Substitutions in an antibody Fv against a DUF3303 protein

The target is a bacterial DUF3303 domain-containing protein, or possibly one domain of it.

Target, whose residues carry no prefix: MDRYLIVSPHTVEECKKAIHQVHALGYITHFDWGCAVGDHTGWAIIEADSEAEALLVVPSFERPKARAVRLKKFSPEEVRGMHAAS

Starting Fv, with heavy (H:) and light (L:) chains each numbered sequentially: VH: EVQLQQPGPVLVKPGPSVKISCKASGFTDDDNFLHWVKQSHGKSLEWIGLVDLLDGTAYYNQQFKGKATLTVDTSSSTAYMDLNSLTSEDSAVYYCTRLGYLDDDTDVWGTGTTVTVSS VL: QIVLTQSPALMAASPGEKVTITCSVSSSDKKIELHWYQQKSETSPKPWIYGTSNLESGVPVRFSGSGSGTSYSLTISSMEAEDAATYYCQQWSQRPMTFGGGTKLEIK

Here is the predicted structure of the unmutated complex.
């Protein structure tokens, strides 16, 4: 399993349907929304076995515009290791 | 108002498959998802998966991949669940359901179809 | 998957007793959308409490729900004979949807 950032843009007219369908698909508690500042995009960080499986949290009408980005988390130790030789 | 109609009980032999219907009405464009749930005798409820009634896309619990196939006749809003390779472990009540997620909207459950697998 | 553990599995209460049924959630780092269902013999589950604490239409006010994080409960302030049933908690915070093992509540 890997961590994926979901980026799911939509139009202002689609916003209510997108929120409702994310809830109906079982992932509303994972999504954050930009609607309050006029950025009509849903974001979520989820664990999945593939990019294709990660995108299944997005409603089908939005899925063609969505992206799943595989994430890497850096530890403080990893960062220190980058700088130790300098 | 959402209404879900399921057939009455069925008795089947081990080995072949069975196909169970759920006729849906009253769904909206914003909420077209129908779920299937299994309840074995004296046991808890298990989610099998869900299907989009508009486009037929199915989403499965990993535990039921290969056992259950979820399909839709979109013209009649009828969902189907096909259970293959039947064993006694498939004997259960199978519900179709629609979950509510708005304040004025509540879950709707079908009456259930009892499947009995006996030799 | 998110595992829901209900306690107790079986209990009995006399009329007028306070009843508390618990549901523990395996995940501690996720917001949980938790619901309760009532099921009586030979019928489908009935929606009972949604969103932790909101009573469905027709549910007596002696019922209440509470909880957050990984610990949730359903409470009956004063047991009535009609409250004898099996109660299930259920989550829809990620796939697969999962249910608790149920609490069978009997009247003494």
């Amino acid at each position: 399993m890997d961590r994926y950032l979901i980026v799911s843009p939509h139009t202002v007219e689609e916003c209510k349907k997108a929120i409702h369908q994310v809830h109906a698909l079982g992932y509303i508690t994972h999504f954050d929304w930009g609607c309050a500042v006029g950025d009509h995009t849903g974001w979520a960080i989820i664990e999945a076995d593939s990019e294709a499986e990660a995108l299944l949290v997005v409603p089908s009408f939005e899925r063609p515009k969505a992206r799943a980005v595989r994430l890497k988390k850096f530890s403080p130790e990893e960062v220190r290791g980058m700088h130790a030789a300098s | 108002e959402v209404q879900l109609q399921q057939p009455g009980p069925v008795l089947v032999k081990p080995g072949p498959s069975v196909k169970i219907s759920c006729k849906a009405s009253g769904f909206t464009d914003d909420d077209n998802f129908l779920h299937w749930v299994k309840q074995s005798h004296g046991k808890s409820l298990e989610w099998i998966g869900l299907v989009d009634l508009l486009d037929g896309t199915a989403y499965y619990n990993q535990q039921f991949k290969g056992k259950a196939t979820l399909t839709v006749d979109t013209s009649s809003s009828t969902a189907y669940m096909d259970l293959n390779s039947l064993t006694s472990e498939d004997s259960a009540v199978y519900y179709c359901t629609r979950l509510g997620y708005l304040d004025d909207d509540t879950d709707v459950w079908g009456t259930g179809t009892t499947v009995t697998v006996s030799s | 998957q998110i595992v829901l553990t209900q306690s107790p599995a079986l209990m009995a209460a006399s009329p007028g007793e306070k009843v508390t049924i618990t549901c523990s959630v395996s995940s501690s780092d996720k917001k949980i959308e938790l619901h309760w269902y009532q099921q009586k013999s030979e019928t489908s589950p009935k929606p009972w409490i949604y969103g932790t604490s909101n009573l469905e239409s027709g549910v007596p006010v002696r019922f209440s729900g509470s909880g957050s994080g990984t610990s949730y409960s359903l409470t009956i302030s004063s047991m009535e004979a009609e409250d004898a049933a099996t109660y299930y908690c259920q989550q829809w915070s990620q796939r697969p949807m999962t249910f608790g093992g149920g609490t069978k509540l009997e009247i003494k």

All structures and binding effects here are computed rather than measured, so they may be mistaken.

Q: Round 1 combines H:N32H and H:F33L in CDR-H1, H:Y59E in CDR-H2 and H:L102S in CDR-H3. H:N32 has no stable contact, H:F33 lies against Q21, A24 and L25, H:Y59 covers L25 and L56 and hydrogen-bonds to R63, and H:L102 touches H20. What happens?

A: The modelled interface deteriorates, and the starting design stays. H:H32 hydrogen-bonds to Q21, but H:L33 no longer reaches that residue, H:S102 leaves H20, and H:E59 only grazes the target. Lost hydrophobic packing is a likely cause, though no single substitution can be blamed.

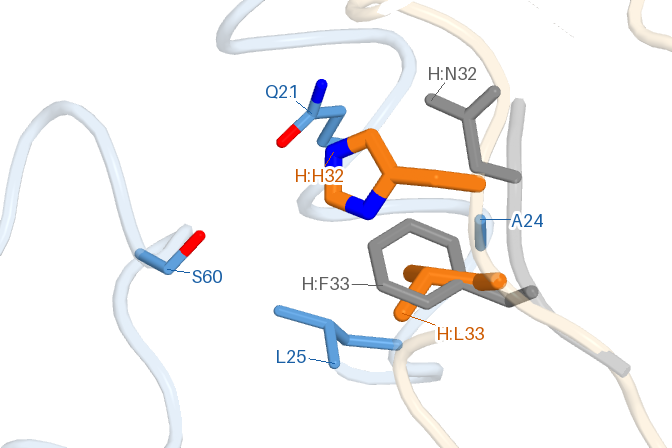
H:F33L and H:N32H near Q21, A24 and L25, with old side chains gray, new ones orange and target residues blue. Here and below, any dashes link polar atoms that lie close in one sampled model; the description keeps to bonds found in a majority of the models.

Q: Round 2 tries H:D31N in CDR-H1, where the aspartate only brushes A24. Does removing its charge matter?

A: The modelled interface is essentially unchanged, and the substitution is not kept. Asparagine brushes A24 just as lightly, which suggests that little depends on this charge.

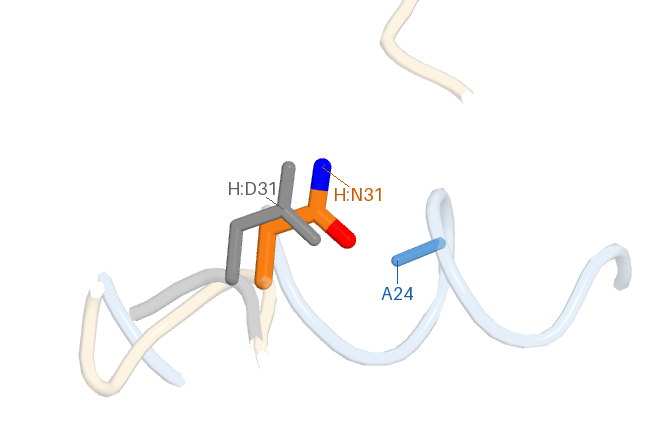
H:D31N beside target A24.

Q: Round 3 makes L:R95L in CDR-L3. The arginine hydrogen-bonds to the backbones of L25 and L56, rests against Y27 and bonds to it through its own backbone. How does leucine fare?

A: The modelled interface deteriorates, so arginine stays. Leucine still lies against Y27 but makes none of those hydrogen bonds, and L:K31 and L:S93 lose theirs to T29 and H30. The target backbone here probably needs a side chain that can donate a hydrogen bond.

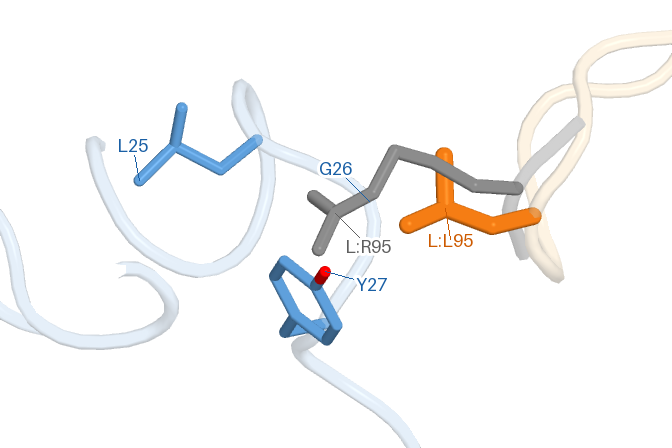
L:R95L near L25, G26 and Y27, with the old binder laid onto the new pose.

Q: Round 4 pairs H:D30M, at a CDR-H1 residue touching K17, with H:Y59V, at the tyrosine spanning L25, L56 and R63. What follows?

A: The pair is dropped because the modelled interface deteriorates. H:M30 touches K17 and H20, and its backbone bonds to Q21, while H:V59 keeps only L56. Valine's short reach and lack of a hydroxyl may outweigh the added contacts.

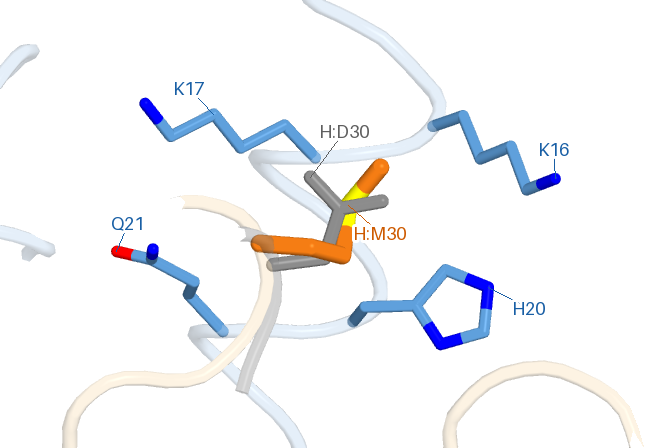
H:D30M with K16, K17, H20 and Q21.

Q: Round 5 brings H:D30G, H:F33S, H:Y101G and L:R95V. H:D30 touches K17, the rings of H:F33 and H:Y101 cover the target helix between H20 and L25, and L:R95 bonds to L25, Y27 and L56. What do smaller side chains do?

A: The modelled interface deteriorates, and none is kept. The new heavy-chain residues only skim the helix, and L:V95 meets G26 and Y27 without hydrogen bonds. Losing both rings and a donor plausibly explains the result.

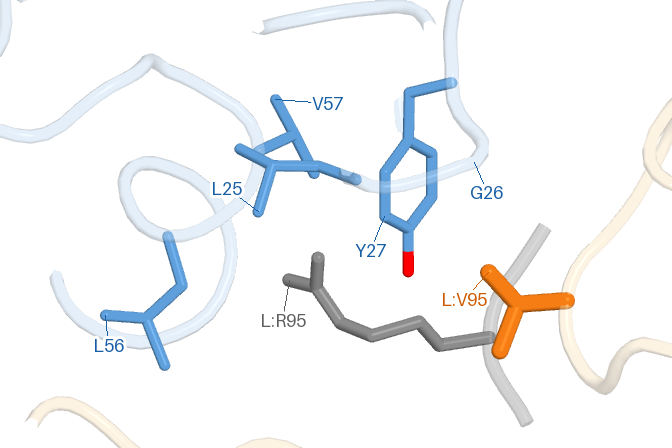
L:R95V among L25, G26, Y27 and L56.

Q: Round 6 tries H:F33L and H:Y101F at those same rings, L:S93T at a CDR-L3 residue whose backbone bonds to target H30, and L:R95Y at the arginine holding L25, Y27 and L56. What is the result?

A: The modelled interface deteriorates sharply, leaving the starting design in place. H:F101 preserves the tyrosine's contacts, but H:L33 loses Q21, and the backbone bond of L:T93 shifts to T29. L:Y95 touches Y27 and pairs backbones with G26, yet gives up the bonds to L25 and L56. These losses may add up, though they do not clearly explain so large a drop.

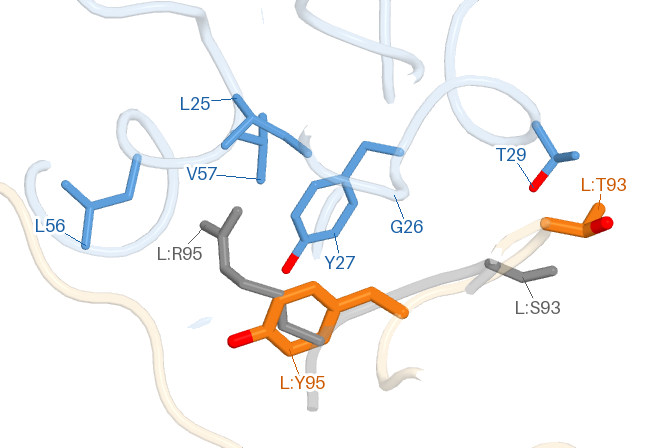
L:R95Y and L:S93T near L25, G26, Y27, T29 and L56.

Q: Round 7 combines H:D30I, beside K17, with L:W92R, L:S93N and L:Q94E in CDR-L3. L:W92 covers A24, L25 and G26 and bonds to the A24 backbone, L:S93 bonds to target H30, and L:Q94 meets G26 and Y27. How does the design respond?

A: The modelled interface holds about level, and the set is not adopted. L:R92 and L:N93 make only glancing contact, while L:E94 hydrogen-bonds to T29 and H30, and H:I30 reaches H20 and Q21. Gains may offset losses, or the tryptophan may contribute less than its contacts suggest.

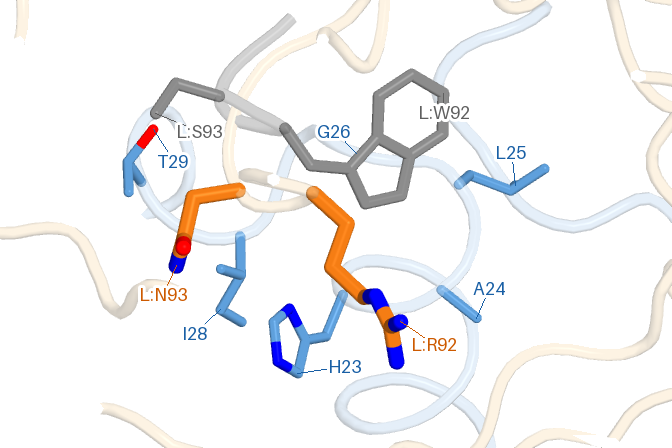
L:S93N and L:W92R near H23, A24, G26 and T29.

Q: Round 8 joins H:D31N, at the fringe of A24, to L:R95Q, replacing the arginine bonded to L25, Y27 and L56. What do two amides do?

A: The modelled interface improves, making this the best design so far. L:Q95 keeps the bond to the L25 backbone and the packing against Y27, and pairs backbones with G26. H:Y59 gains a bond to the L56 backbone, while H:N31 still only brushes A24. Since H:D31N alone changes little, glutamine probably deserves the credit. It may suit the site by donating a hydrogen bond without arginine's length and charge.

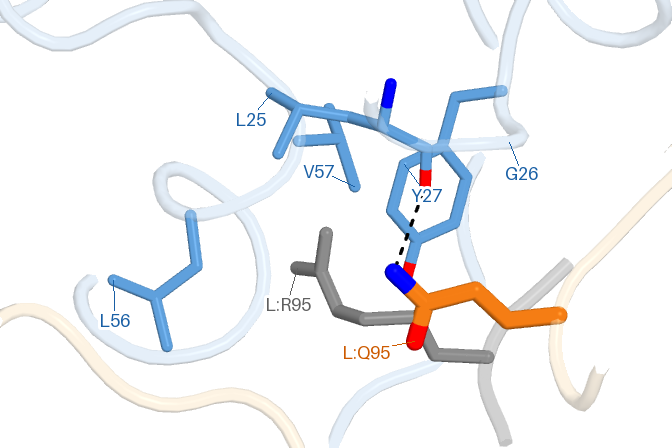
L:R95Q with L25, G26, Y27 and L56.

Q: Round 9 adds H:D55Y and H:Y59S, both in CDR-H2, to that design. H:D55 now only skims S60 and R63, whereas H:Y59 lies over L25 and L56 and bonds to R63 and the L56 backbone. What comes of relocating the tyrosine?

A: The modelled interface deteriorates, and both are discarded. H:Y55 settles against S60 and F61, but H:S59 retains just a faint contact with L56. The new ring apparently cannot replace one over the two leucines.

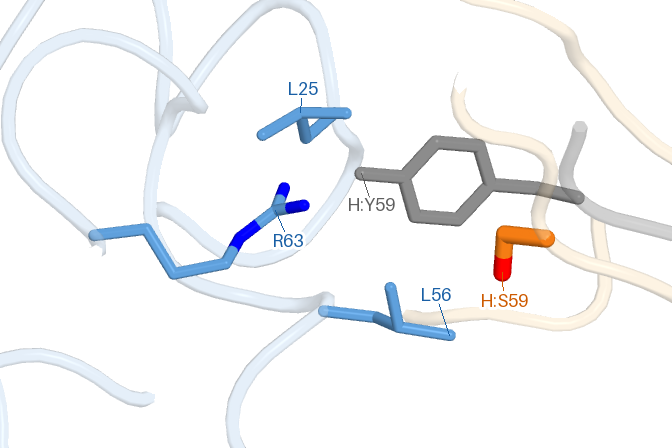
H:Y59S near L25, L56 and R63.

Q: Round 10 makes L:Q94D, where the glutamine now rests against target H30. What does an acid do here?

A: Little changes in the modelled interface, so glutamine stays. Aspartate keeps the contact and adds a hydrogen bond to H30, perhaps gaining only about as much as it costs to shed water.

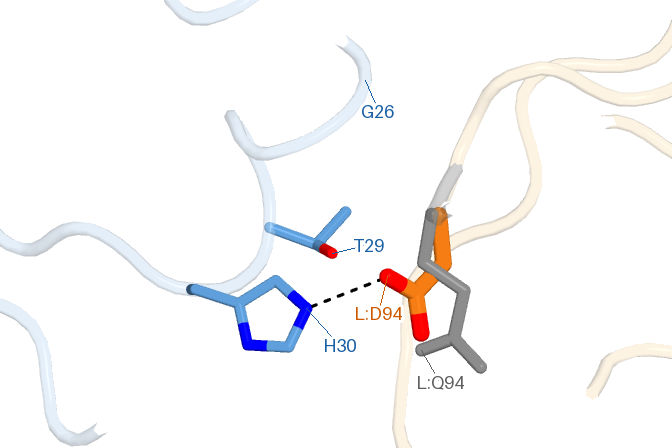
L:Q94D beside G26, T29 and H30.

Q: Round 11 tries H:F33G, H:D52E, H:Y59R and H:Y101G. H:F33 and H:Y101 flank A24 on the target helix, H:D52 in CDR-H2 bonds to S60, and H:Y59 spans L25, L56 and R63. How does this set fare?

A: The modelled interface deteriorates greatly, and nothing carries forward. H:E52 keeps a bond to S60 and adds L25 packing and a salt bridge with R63. However, H:G33 loses contact, H:G101 has only a backbone bond to H20, and H:R59 touches just L56. New polar contacts seem unable to compensate for three missing rings.

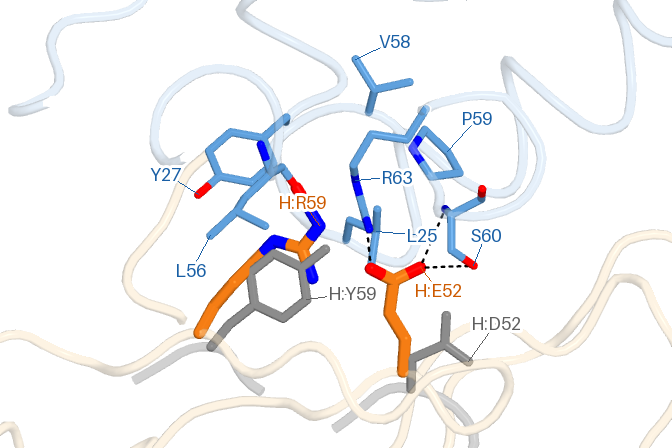
H:Y59R and H:D52E near L25, L56, S60 and R63.

Q: Round 12 pairs H:Y59R, at the ring over L25 and L56 that bonds to R63, with L:E33N in CDR-L1, whose glutamate touches and hydrogen-bonds to H23. What happens?

A: The modelled interface deteriorates steeply, and the round 8 design stands. H:R59 holds L56 but loses L25 and R63, while L:N33 has no lasting contact, presumably being too short. This round cannot separate the two effects.

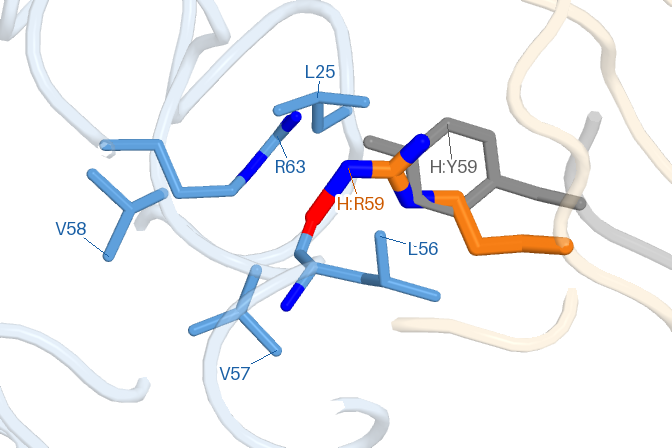
H:Y59R with L25, L56, V57 and R63.

Q: Round 13 combines the reversions H:N31D and L:Q95R with H:D52N and L:W92H. H:N31 brushes A24, L:Q95 engages L25 through Y27, H:D52 bonds to S60, and L:W92 contacts H23 through G26. Where does this lead?

A: The modelled interface deteriorates, so all four are dropped. L:R95 recovers its original contacts, H:D31 and H:N52 make little or no contact, and L:H92 retains H23 and G26. H:Y59 loses its bond to the L56 backbone. Undoing round 8 could account for much of the decline.

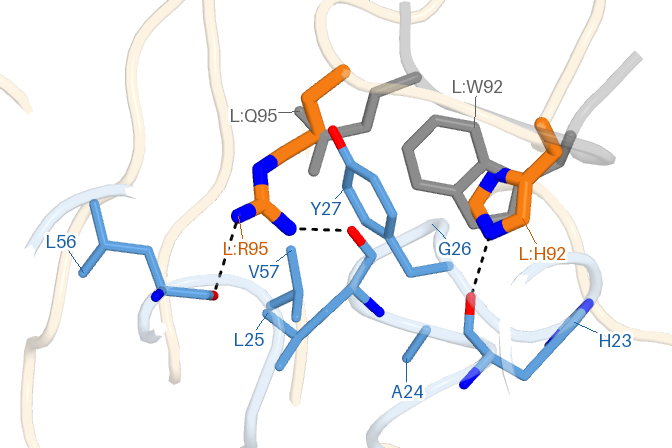
L:W92H and L:Q95R near H23, L25, G26, Y27 and L56.

Q: Round 14 makes H:D30R, at a residue now grazing K17, H20 and Q21, and L:S93T, at one whose backbone now bonds to T29. What is their effect?

A: The modelled interface is much as before, and neither is retained. H:R30 leans on H20 and bonds through its backbone to Q21, but L:T93 loses the T29 bond and L:E33 its bond to H23. The changes may roughly cancel.

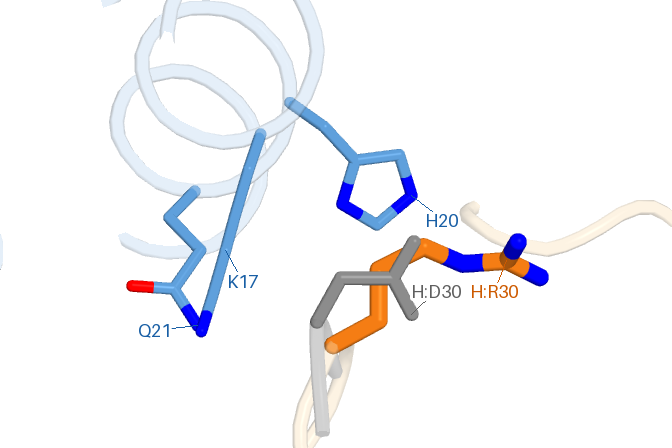
H:D30R beside K17, H20 and Q21.

Q: Round 15 tries L:W92K alone. The tryptophan covers A24, L25 and G26 and bonds to the backbones of H23 and A24. How does lysine compare?

A: The modelled interface improves, and L:W92K joins the best design so far. The contacts do not explain why. Lysine merely grazes H23, and although L:Q94 gains a bond to T29, L:S93 and L:E33 lose hydrogen bonds and H:Y101 leaves H20. Possibly the bulky ring fits less comfortably than its contacts imply.

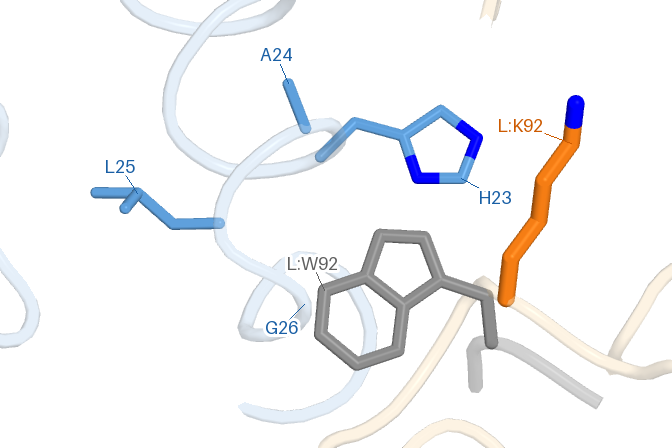
L:W92K near H23, A24, L25 and G26.

Q: Round 16 makes H:Y59R by itself, with the tyrosine still covering L25 and L56 and bonding to R63 and the L56 backbone. What does it show?

A: The modelled interface deteriorates severely, and tyrosine stays. Arginine touches Y27 and L56 and bonds to Y27 and the E53 backbone, but abandons L25 and R63. A flexible cation probably suits neither the leucines nor the positive R63. This substitution may therefore explain much of rounds 11 and 12.

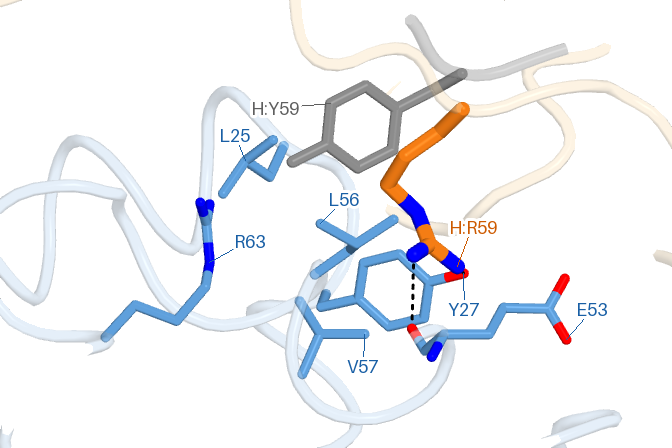
H:Y59R among L25, Y27, E53, L56 and R63.

Q: Round 17 combines H:D30G, L:L34I, L:S93D and L:Q94R. H:D30 now touches H20, L:L34 in CDR-L1 has no stable contact, L:S93 skims H23 and G26 through T29, and L:Q94 bonds to T29 and rests on H30. What results?

A: The modelled interface improves, and all four are kept. L:D93 hydrogen-bonds to H23, and L:R94 bonds to both T29 and H30. H:G30 only brushes the helix, and L:I34 remains out of contact. The new polar bonds are a plausible cause, but no substitution is tested alone.

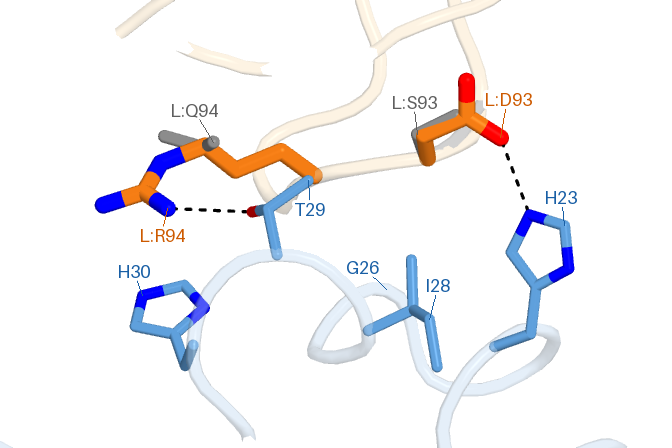
L:Q94R and L:S93D near H23, T29 and H30.

The round 17 design is the best overall, with a modelled interface greatly improved over the start. It carries H:D30G, H:D31N, L:L34I, L:W92K, L:S93D, L:Q94R and L:R95Q.

Final Fv: VH: EVQLQQPGPVLVKPGPSVKISCKASGFTDGNNFLHWVKQSHGKSLEWIGLVDLLDGTAYYNQQFKGKATLTVDTSSSTAYMDLNSLTSEDSAVYYCTRLGYLDDDTDVWGTGTTVTVSS VL: QIVLTQSPALMAASPGEKVTITCSVSSSDKKIEIHWYQQKSETSPKPWIYGTSNLESGVPVRFSGSGSGTSYSLTISSMEAEDAATYYCQQKDRQPMTFGGGTKLEIK

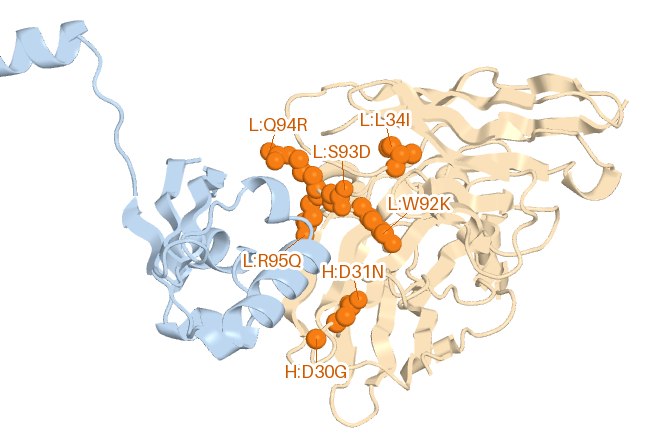
The whole final complex, with the target pale blue, the binder pale orange and side chains that differ from the start as orange spheres.

Q: What does this target want from a binder?

A: The predictions favor aromatic packing from the heavy chain and polar contacts from CDR-L3. The clearest preference is for H:Y59, whose ring covers L25 and L56 while it hydrogen-bonds to R63 and the L56 backbone. Every design replacing it fares worse, especially with arginine. H:F33 and H:Y101 also appear worth keeping as rings around A24, although they change only alongside other positions.

In the light chain, the predictions favor L:Q95 as a neutral donor to the L25 backbone that also lies against Y27. Lysine is preferred to tryptophan at L:92, for unclear reasons. L:D93 and L:R94 offer hydrogen-bonding partners to H23, T29 and H30, with support only as part of a group. H:30 and H:31 seem tolerant of change.

The predictions argue against shrinking the heavy-chain rings, placing arginine at H:59 or putting a hydrophobic side chain at L:95. They also caution against judging by added contacts alone, since a design can gain hydrogen bonds while its modelled interface deteriorates.